# Nanobody mutations against toxin RelG

The target is toxin RelG from Actinomycetes.

Target sequence: MSELPWKVELTPGARRDLGRLPENVAWAAMTFVTERLPVNPYRIGKPLNDPYAHLRSARMGHYRVLYRIDEDRGAVYVVAIRPRSDVYGIH

Starting nanobody, numbered sequentially rather than by an antibody scheme: QVQLQESGGGLVQAGGSLRLSCAVSGSTSGITIVGWYRQAPGKQREFVASISYLDLTIYRDSVKGRFTISRDNAKNTVYLQMNSLKPEDTAVYYCNAKKRVSRNSADADDYWGQGTQVTVSS

Folding the sequences together gives this model.
């Protein structure tokens, strides 16, 4: 029984990232993780390069949403929401 | 159909507090985001705060730290706690709910309440 194909969970770090976003970006991020990500997480983003290919990145304007898919649990874990120019974040 | 009923508005002195309630009823399965908007006379409606079914919250910058949105799933009700009210918060406050069109779609329908008046006197 599932309301959506995928459950979504956010790490404490991802929740902090969202709380730091400007109002309009925070709205876009909440809409993305609530409405779009759980529909088809394989389609909406791309895997990172090896050895991090279990993590995926989806573009959201000037930001990216980093997440991983857990097939066994039917869940998507959002790990970060960062500017696309952020070279020090997880990829 | 989704019905939204706002309550808790009224007249309050600047610096005071009010708690708005939005009771959500009807066909509520698929509601993903509930939020508050406001409209003052002669102005466009503006976003105030929203909460998703993941308990993610977003606030208009001008109300951050003063307003808190929350929900009580047992009562199907979303609250807006408004503290440190200012005359510029005077408006009709509207509840909005976004309901997903289908389980496999990101498209959503918007449902609106009738609004509740908040008046903050100096």
């Amino acid at each position: 029984m599932s309301e959506l194909p995928w459950k979504v969970e956010l790490t404490p770090g991802a929740r902090r990232d969202l709380g730091r976003l400007p109002e309009n970006v925070a709205w876009a991020a909440m809409t993305f993780v609530t409405e779009r990500l759980p529909v088809n997480p394989y389609r909406i983003g791309k895997p990172l390069n090896d050895p991090y290919a279990h993590l995926r990145s989806a573009r959201m304007g000037h930001y990216r949403v980093l997440y991983r898919i857990d097939e066994d649990r039917g869940a998507v874990y959002v790990v970060a929401i960062r500017p696309r120019s952020d070279v020090y974040g997880i990829h | 159909q989704v019905q939204l009923q706002e309550s808790g508005g009224g007249l309050v002195q600047a610096g005071g507090s009010l708690r708005l309630s939005c009771a959500v009823s009807g066909s509520t399965s698929g509601i993903t985001i509930v939020g508050w908007y406001r409209q003052a006379p002669g102005k466009q409606r503006e976003f105030v705060a929203s909460i998703s079914y993941l308990d993610l919250t977003i606030y208009r910058d001008s109300v951050k730290g003063r307003f808190t949105i929350s929900r009580d799933n047992a009562k199907n009700t979303v609250y807006l706690q408004m503290n440190s009210l200012k005359p510029e918060d005077t408006a009709v406050y509207y509840c909005n709910a976004k309901k997903r069109v289908s389980r496999n779609s990101a498209d959503a329908d918007d449902y609106w309440g009738q609004g509740t008046q908040v008046t903050v006197s100096s």

All structures and outcomes here are computed predictions, and none comes from an experiment.

## L56V + S105A

With the starting nanobody as the baseline, what happens when L56V shortens a CDR2 side chain and S105A removes a CDR3 hydroxyl?

Result: The predicted effect is strongly negative. In the baseline, L56 nestles against target L10, R15 and M30, while S105 only grazes target V39. The mutant cannot be placed reliably on RelG. Valine may be too short for this largely hydrophobic patch, although the two mutations cannot be judged separately.

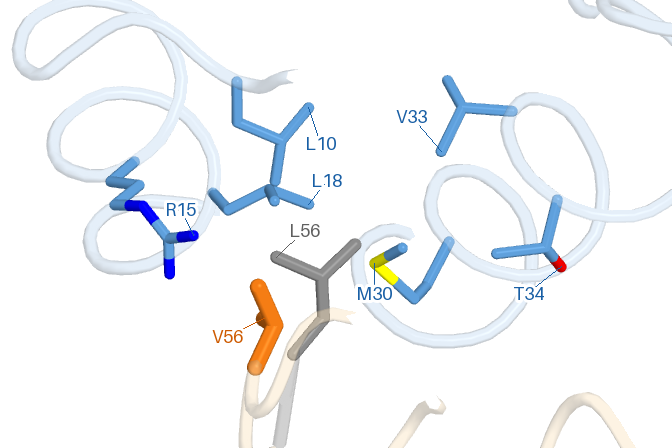
L56V is shown with target L10, R15 and M30; in the close-ups, the old side chain is gray, the new one orange and target residues blue. Each close-up shows one of several predicted models, with close polar atoms joined by dashes; only those that persist from model to model count as bonds in the text.

## I33T

How does the design respond to a smaller, polar threonine at CDR1 position 33?

Result: I33T is expected to reduce affinity. I33 rests against the target's helical residues M30, T34 and E35, whereas threonine only brushes M30 and E35. Binder D61 gains contact with target E23, but binder R100 loses its salt bridge to E35. The helix probably needs more nonpolar bulk than threonine offers.

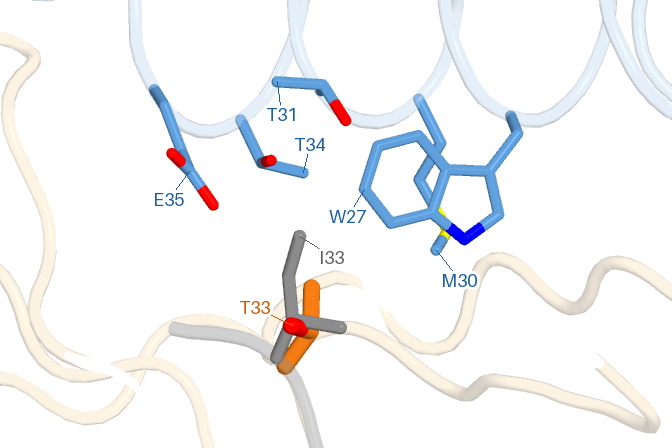
I33T is shown with target M30, T34 and E35.

## L56F + R103K

What follows from an aromatic ring at CDR2 position 56, together with an exchange of basic residues in CDR3?

Result: This mutant is predicted to be highly deleterious. L56 sits against target L10, R15 and M30, and R103 skims the target's N-terminal residues S2 to P5. No dependable binding arrangement emerges after the change. Since R103K keeps the charge at a peripheral position, crowding by the rigid phenylalanine is the likelier, though unproven, cause.

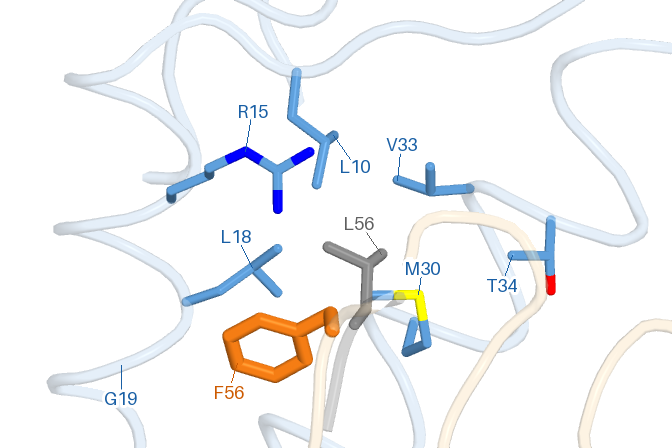
L56F is shown with target L10, R15, L18 and M30.

## S50T

Does adding a methyl group at CDR2 position 50 make a difference?

Result: The modelled interface deteriorates. Serine and threonine both lie against target W27, and the mutant even adds contacts, from binder F47 to target E23 and from binder L54 to target T34. The contacts therefore do not explain the outcome.

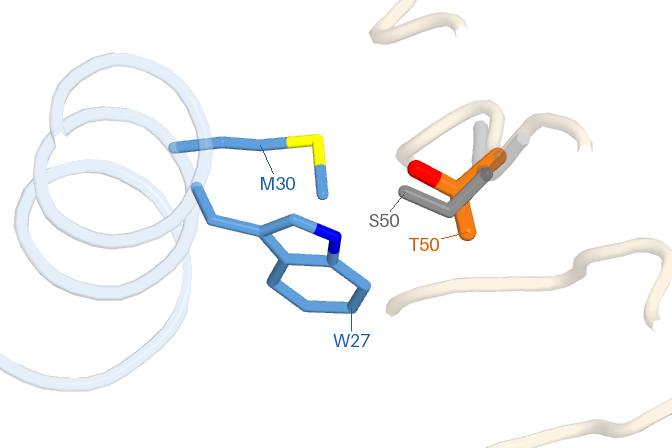
S50T is shown with target W27 and M30.

## K98A

What is the effect of trimming the lysine at CDR3 position 98 to alanine?

Result: K98A is expected to reduce affinity sharply. K98 lies against target W27, and without it the nanobody has no trustworthy placement. Lysine offers a long aliphatic stem and a positive charge, both good partners for a tryptophan ring. Alanine supplies neither, which may account for the loss.

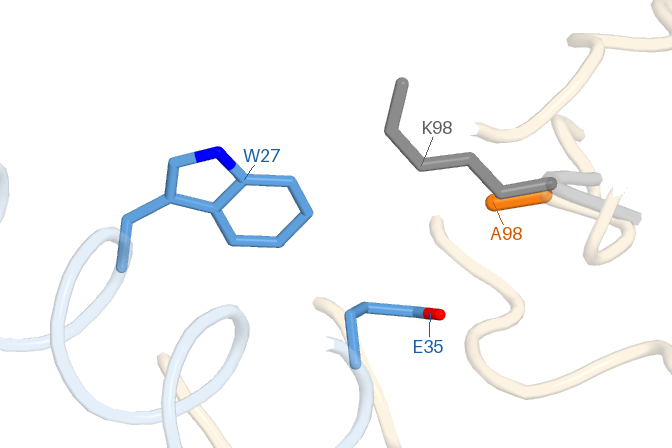
K98A is shown with target W27 and E35.

## Y53K

How does a flexible, charged lysine compare with tyrosine at CDR2 position 53?

Result: The predicted effect is negative. Both side chains contact target T34, but binder L56 loses touch with target R15. The broad tyrosine ring may cover T34 better or help hold CDR2 in shape.

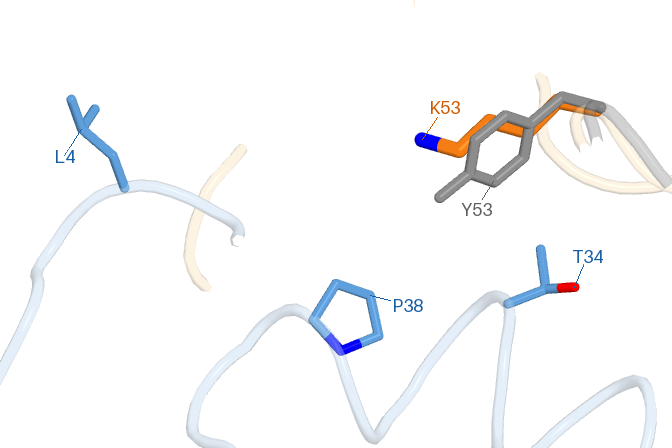
Y53K is shown with target L4, T34 and P38.

## I33Q + S52G

What happens when CDR1 gains a polar glutamine and CDR2 loses a serine side chain?

Result: The modelled interface deteriorates severely. In the baseline, I33 and S52 both meet target M30 and T34, and I33 also reaches E35. The mutant's position on RelG is too uncertain to describe. A polar replacement at 33 is unfavorable in I33T too, but glycine could also loosen CDR2, so either mutation may contribute.

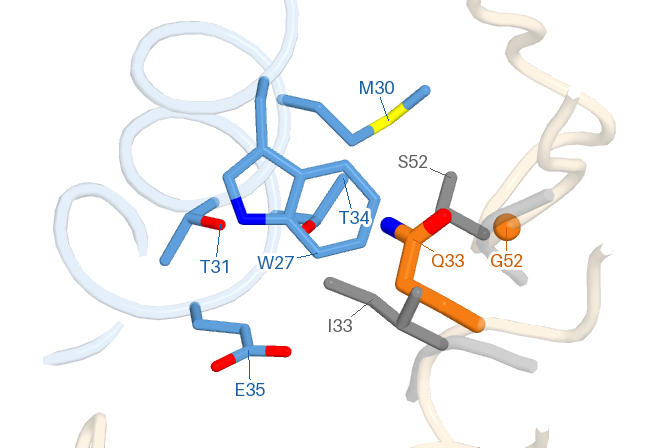
I33Q + S52G is shown with target M30, T34 and E35.

## S52R + L54V

How does CDR2 respond to a long arginine at position 52 and a shorter valine at 54?

Result: The pair is predicted to be deleterious. R52 keeps serine's contact with target M30 and hydrogen-bonds to T31, but gives up T34. V54 meets target L10 instead of V8 and retains the backbone hydrogen bond to R15.

The nanobody also shifts, separating binder I33 from target M30, binder L56 from target R15 and binder R60 from target E23. Arginine's bulk could drive this movement, although L54V may share responsibility.

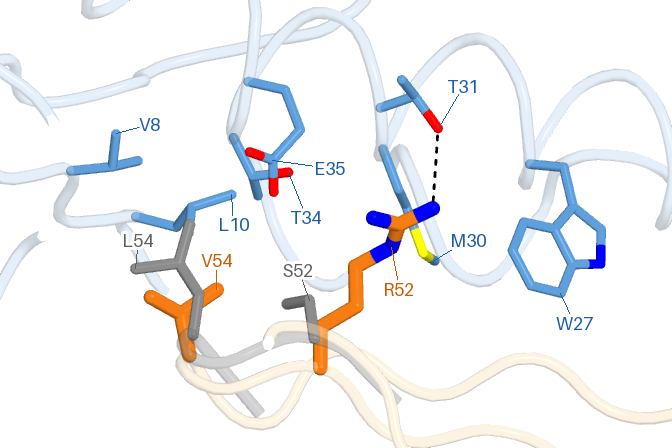
S52R + L54V is shown with target V8, L10, M30, T31 and T34.

## R100T

What does a short, uncharged threonine do in place of the arginine at CDR3 position 100?

Result: A large drop in affinity is predicted. R100 touches target L4 and E35, hydrogen-bonds to the backbone of T34 and E35, and forms a salt bridge with E35. The mutant yields no convincing complex, probably because threonine lacks the reach and the guanidinium group behind this network.

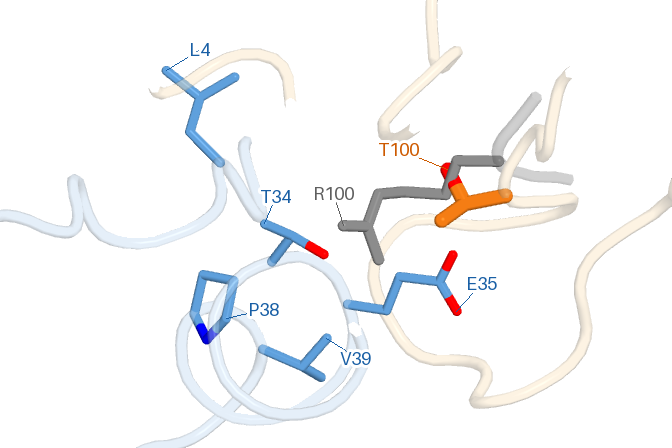
R100T is shown with target L4, T34 and E35.

## L54F + L56H

What is the outcome when rings replace two CDR2 leucines?

Result: The predicted effect is strongly negative. L54 contacts V8 in a target strand and makes a backbone hydrogen bond to R15, while L56 covers target L10, R15 and M30. The mutant does not settle into a reliable position. The rings may fit poorly, and histidine adds polarity to a greasy patch, but neither mutation is tested alone.

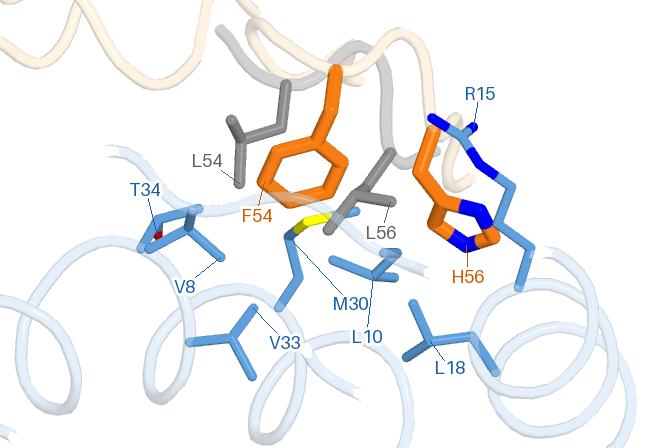
L54F + L56H is shown with target V8, L10, R15 and M30.

## R103P

How does proline fare in place of the arginine at CDR3 position 103?

Result: R103P is expected to enhance affinity, and the mutant becomes the baseline. R103 only skims target S2 to P5, and proline just grazes P5, so the contacts offer no clear explanation. Because proline restricts the backbone, it may steady CDR3 in a useful shape.

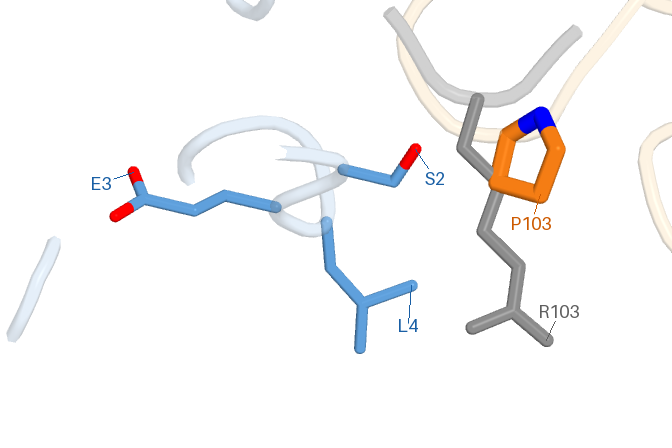
R103P is shown with target S2, E3 and L4.

## D55E

What changes when the acidic side chain at CDR2 position 55 grows by one carbon?

Result: D55E is predicted to be neutral and is not carried forward. D55 makes only glancing contact with target R15, and glutamate has no consistent partner on RelG. This side chain appears to contribute little at either length.

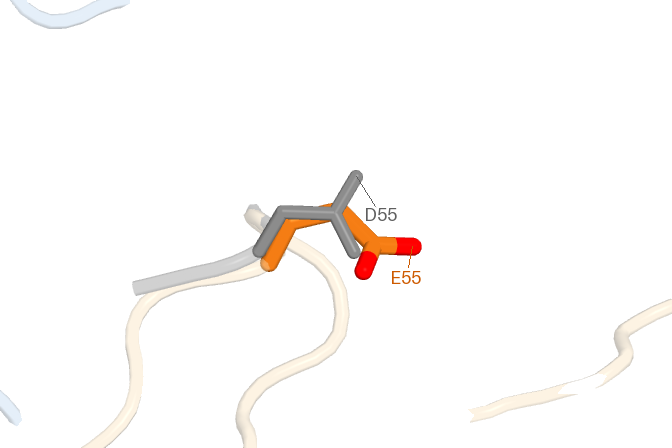
D55E is shown, with no target residue near enough to be drawn.

## I58V

What is the effect of removing a methyl group at CDR2 position 58?

Result: The modelled interface improves, so I58V joins R103P in the baseline. Valine touches the same helical target residues as isoleucine, A26, W27 and M30, leaving the gain unexplained by contacts alone. It keeps the branched, hydrophobic character that suits this surface and may simply fit more comfortably.

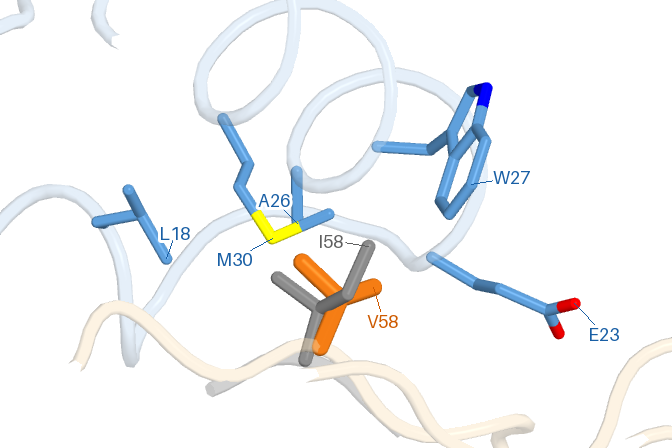
I58V is shown with target A26, W27 and M30.

## K98R + A108V

How does CDR3 respond to arginine at position 98 together with a larger nonpolar residue at 108?

Result: The pair is predicted to be beneficial, and both mutations enter the baseline. R98 preserves lysine's contact with target W27 and adds a salt bridge to E35. V108 presses against E35, which alanine hardly reaches. Binder I33 also gains target W27 and T31 while releasing T34. Fuller engagement of E35 plausibly explains the gain, but neither mutation can take sole credit.

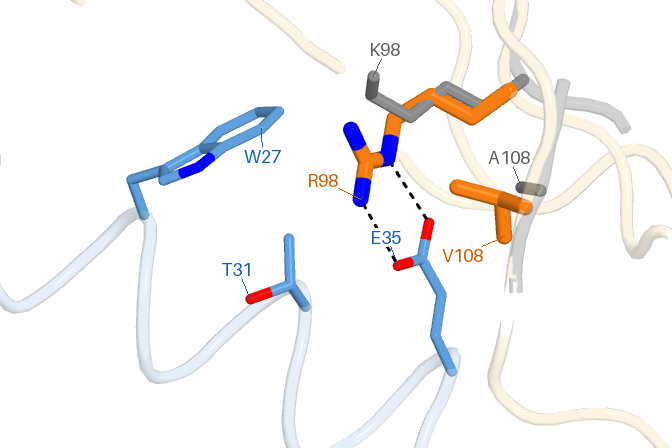
K98R + A108V is shown with target W27, T31 and E35.

## I51H + T57F

What happens when histidine and phenylalanine occupy CDR2 positions 51 and 57?

Result: The predicted effect is neutral, and the baseline stands. I51 grazes target M30, while H51 has no lasting target contact. T57 brushes target L18 and M30, and F57 only L18. Elsewhere, binder I33 gains target T34 and binder L54 gains V33 and T34, while binder L56 loses V33. Both mutated positions seem too peripheral to matter much.

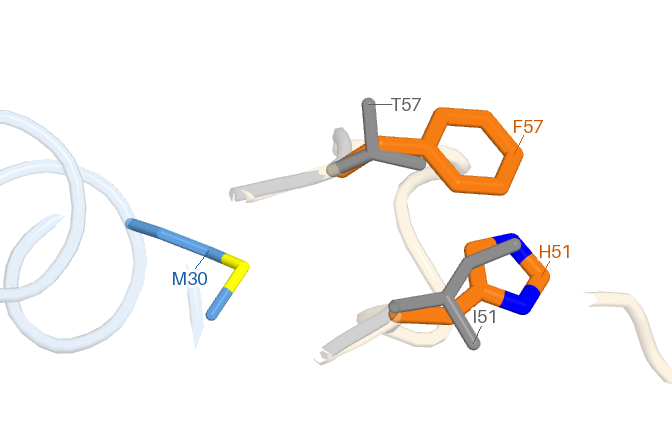
I51H + T57F is shown with target M30.

## L56N + N104S

What follows from a polar asparagine at CDR2 position 56 and a smaller serine at CDR3 position 104?

Result: This mutant is expected to reduce affinity greatly. In the current baseline, L56 spans target L10, R15, L18, M30 and V33, but asparagine keeps only L18. N104 rests along target E3, L4 and P5, whereas serine merely brushes V39.

Binder S52 also loses its hydrogen bond to target T34, and binder I33 leaves E35, despite minor gains elsewhere. An amide is a poor match for the hydrophobic patch, but both mutated sites lose contacts and both may matter.

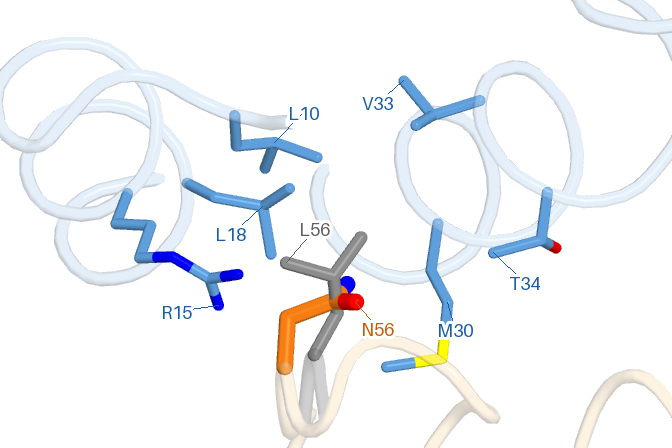
L56N is shown with target L10, R15, L18, M30 and V33.

## L56M

How does methionine compare with leucine at CDR2 position 56?

Result: Predicted affinity is essentially unchanged, and leucine stays. M56 retains target L10, L18, M30 and V33 but not R15, which gains a backbone hydrogen bond with binder D55. Binder I33 loses target W27 and E35. Methionine is hydrophobic, flexible and close to leucine in size, which probably lets it fill the same patch.

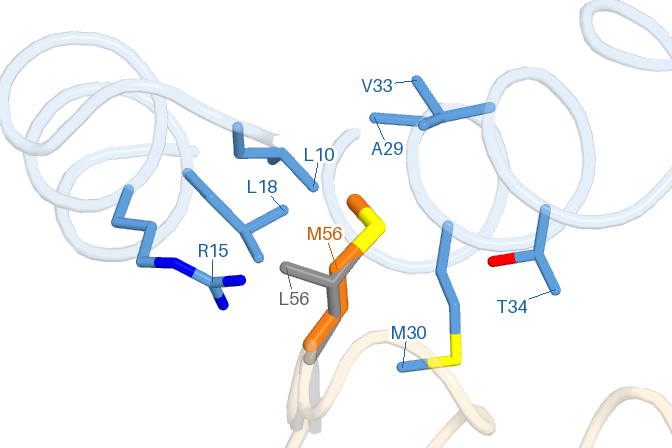
L56M is shown with target L10, L18, M30 and V33.

## R100F

What does a large but uncharged phenylalanine do at CDR3 position 100?

Result: The modelled interface deteriorates. Baseline R100 contacts target P5 and E35 and hydrogen-bonds to the backbone of T34 and E35. F100 lies against E35 and V39 but cannot donate side-chain hydrogen bonds. Binder A106 trades target R36 for V39, and binder L56 loses V33. Together with R100T, this suggests that the position needs hydrogen-bond donors as well as reach.

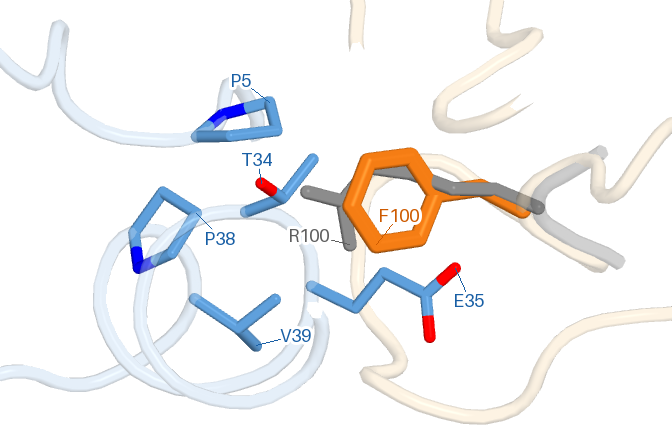
R100F is shown with target P5, T34, E35 and V39.

## T32D

What is the effect of a negative charge at CDR1 position 32?

Result: T32D is predicted to be deleterious. T32 touches and hydrogen-bonds to target E35, while aspartate contacts T34 instead. Binder S52 loses its hydrogen bond to T34 and binder R100 its close contact with E35, although binder I33 and S50 gain target T34 and W27, respectively. Replacing a hydroxyl donor with a carboxylate probably introduces repulsion from E35.

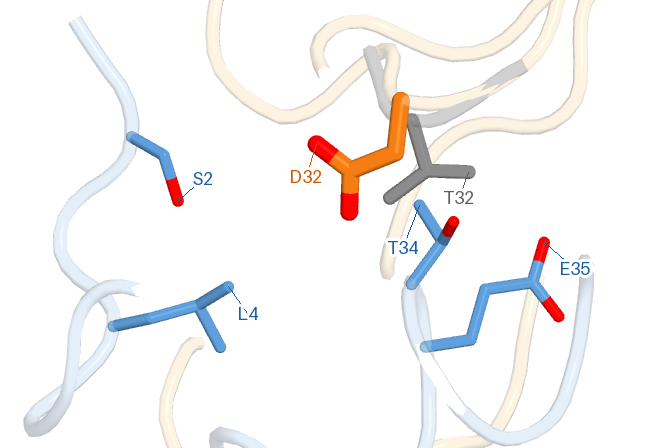
T32D is shown with target T34 and E35.

## The final design

The best design overall carries I58V + K98R + R103P + A108V. Its interface is modelled with confidence, and its predicted improvement over the starting nanobody is large.

Final sequence: QVQLQESGGGLVQAGGSLRLSCAVSGSTSGITIVGWYRQAPGKQREFVASISYLDLTVYRDSVKGRFTISRDNAKNTVYLQMNSLKPEDTAVYYCNARKRVSPNSADVDDYWGQGTQVTVSS

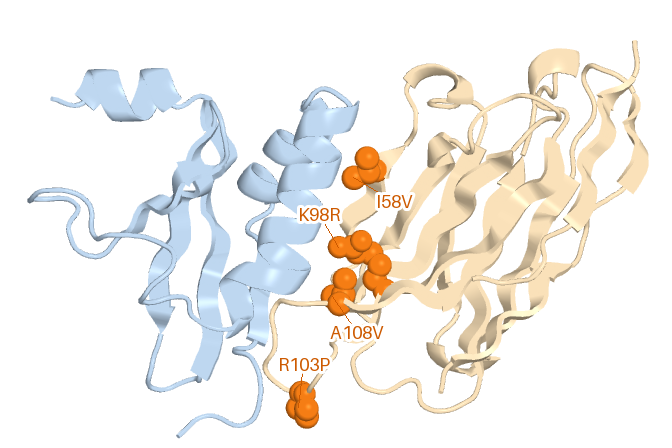
The final complex shows the target in pale blue, the binder in pale orange and the side chains that differ from the start as orange spheres.

## What RelG wants from a binder

The predictions favor hydrophobic side chains of moderate size along the target's helical surface. Binder position 33 does better with isoleucine than threonine against M30, and position 58 prefers valine to isoleucine against A26, W27 and M30. Position 56 accepts leucine or methionine in the patch formed by target L10, L18, M30 and V33. Shorter, aromatic and polar replacements there all fare badly, though each comes with a second mutation.

Around target E35, the models favor hydrogen-bond donors and positive charge. Binder T32 bonds to E35, and R100 to the backbone of T34 and E35. Position 98 needs a long, basic side chain against target W27, and arginine, introduced together with V108, also forms a salt bridge to E35.

The predictions also favor keeping binder S50 and Y53 and placing proline at 103, while the peripheral positions 51, 55 and 57 tolerate the changes tried. They argue against an acid at 32, polar residues at 33, alanine at 98, loss of the arginine at 100 and, less certainly, a bulky side chain at 52.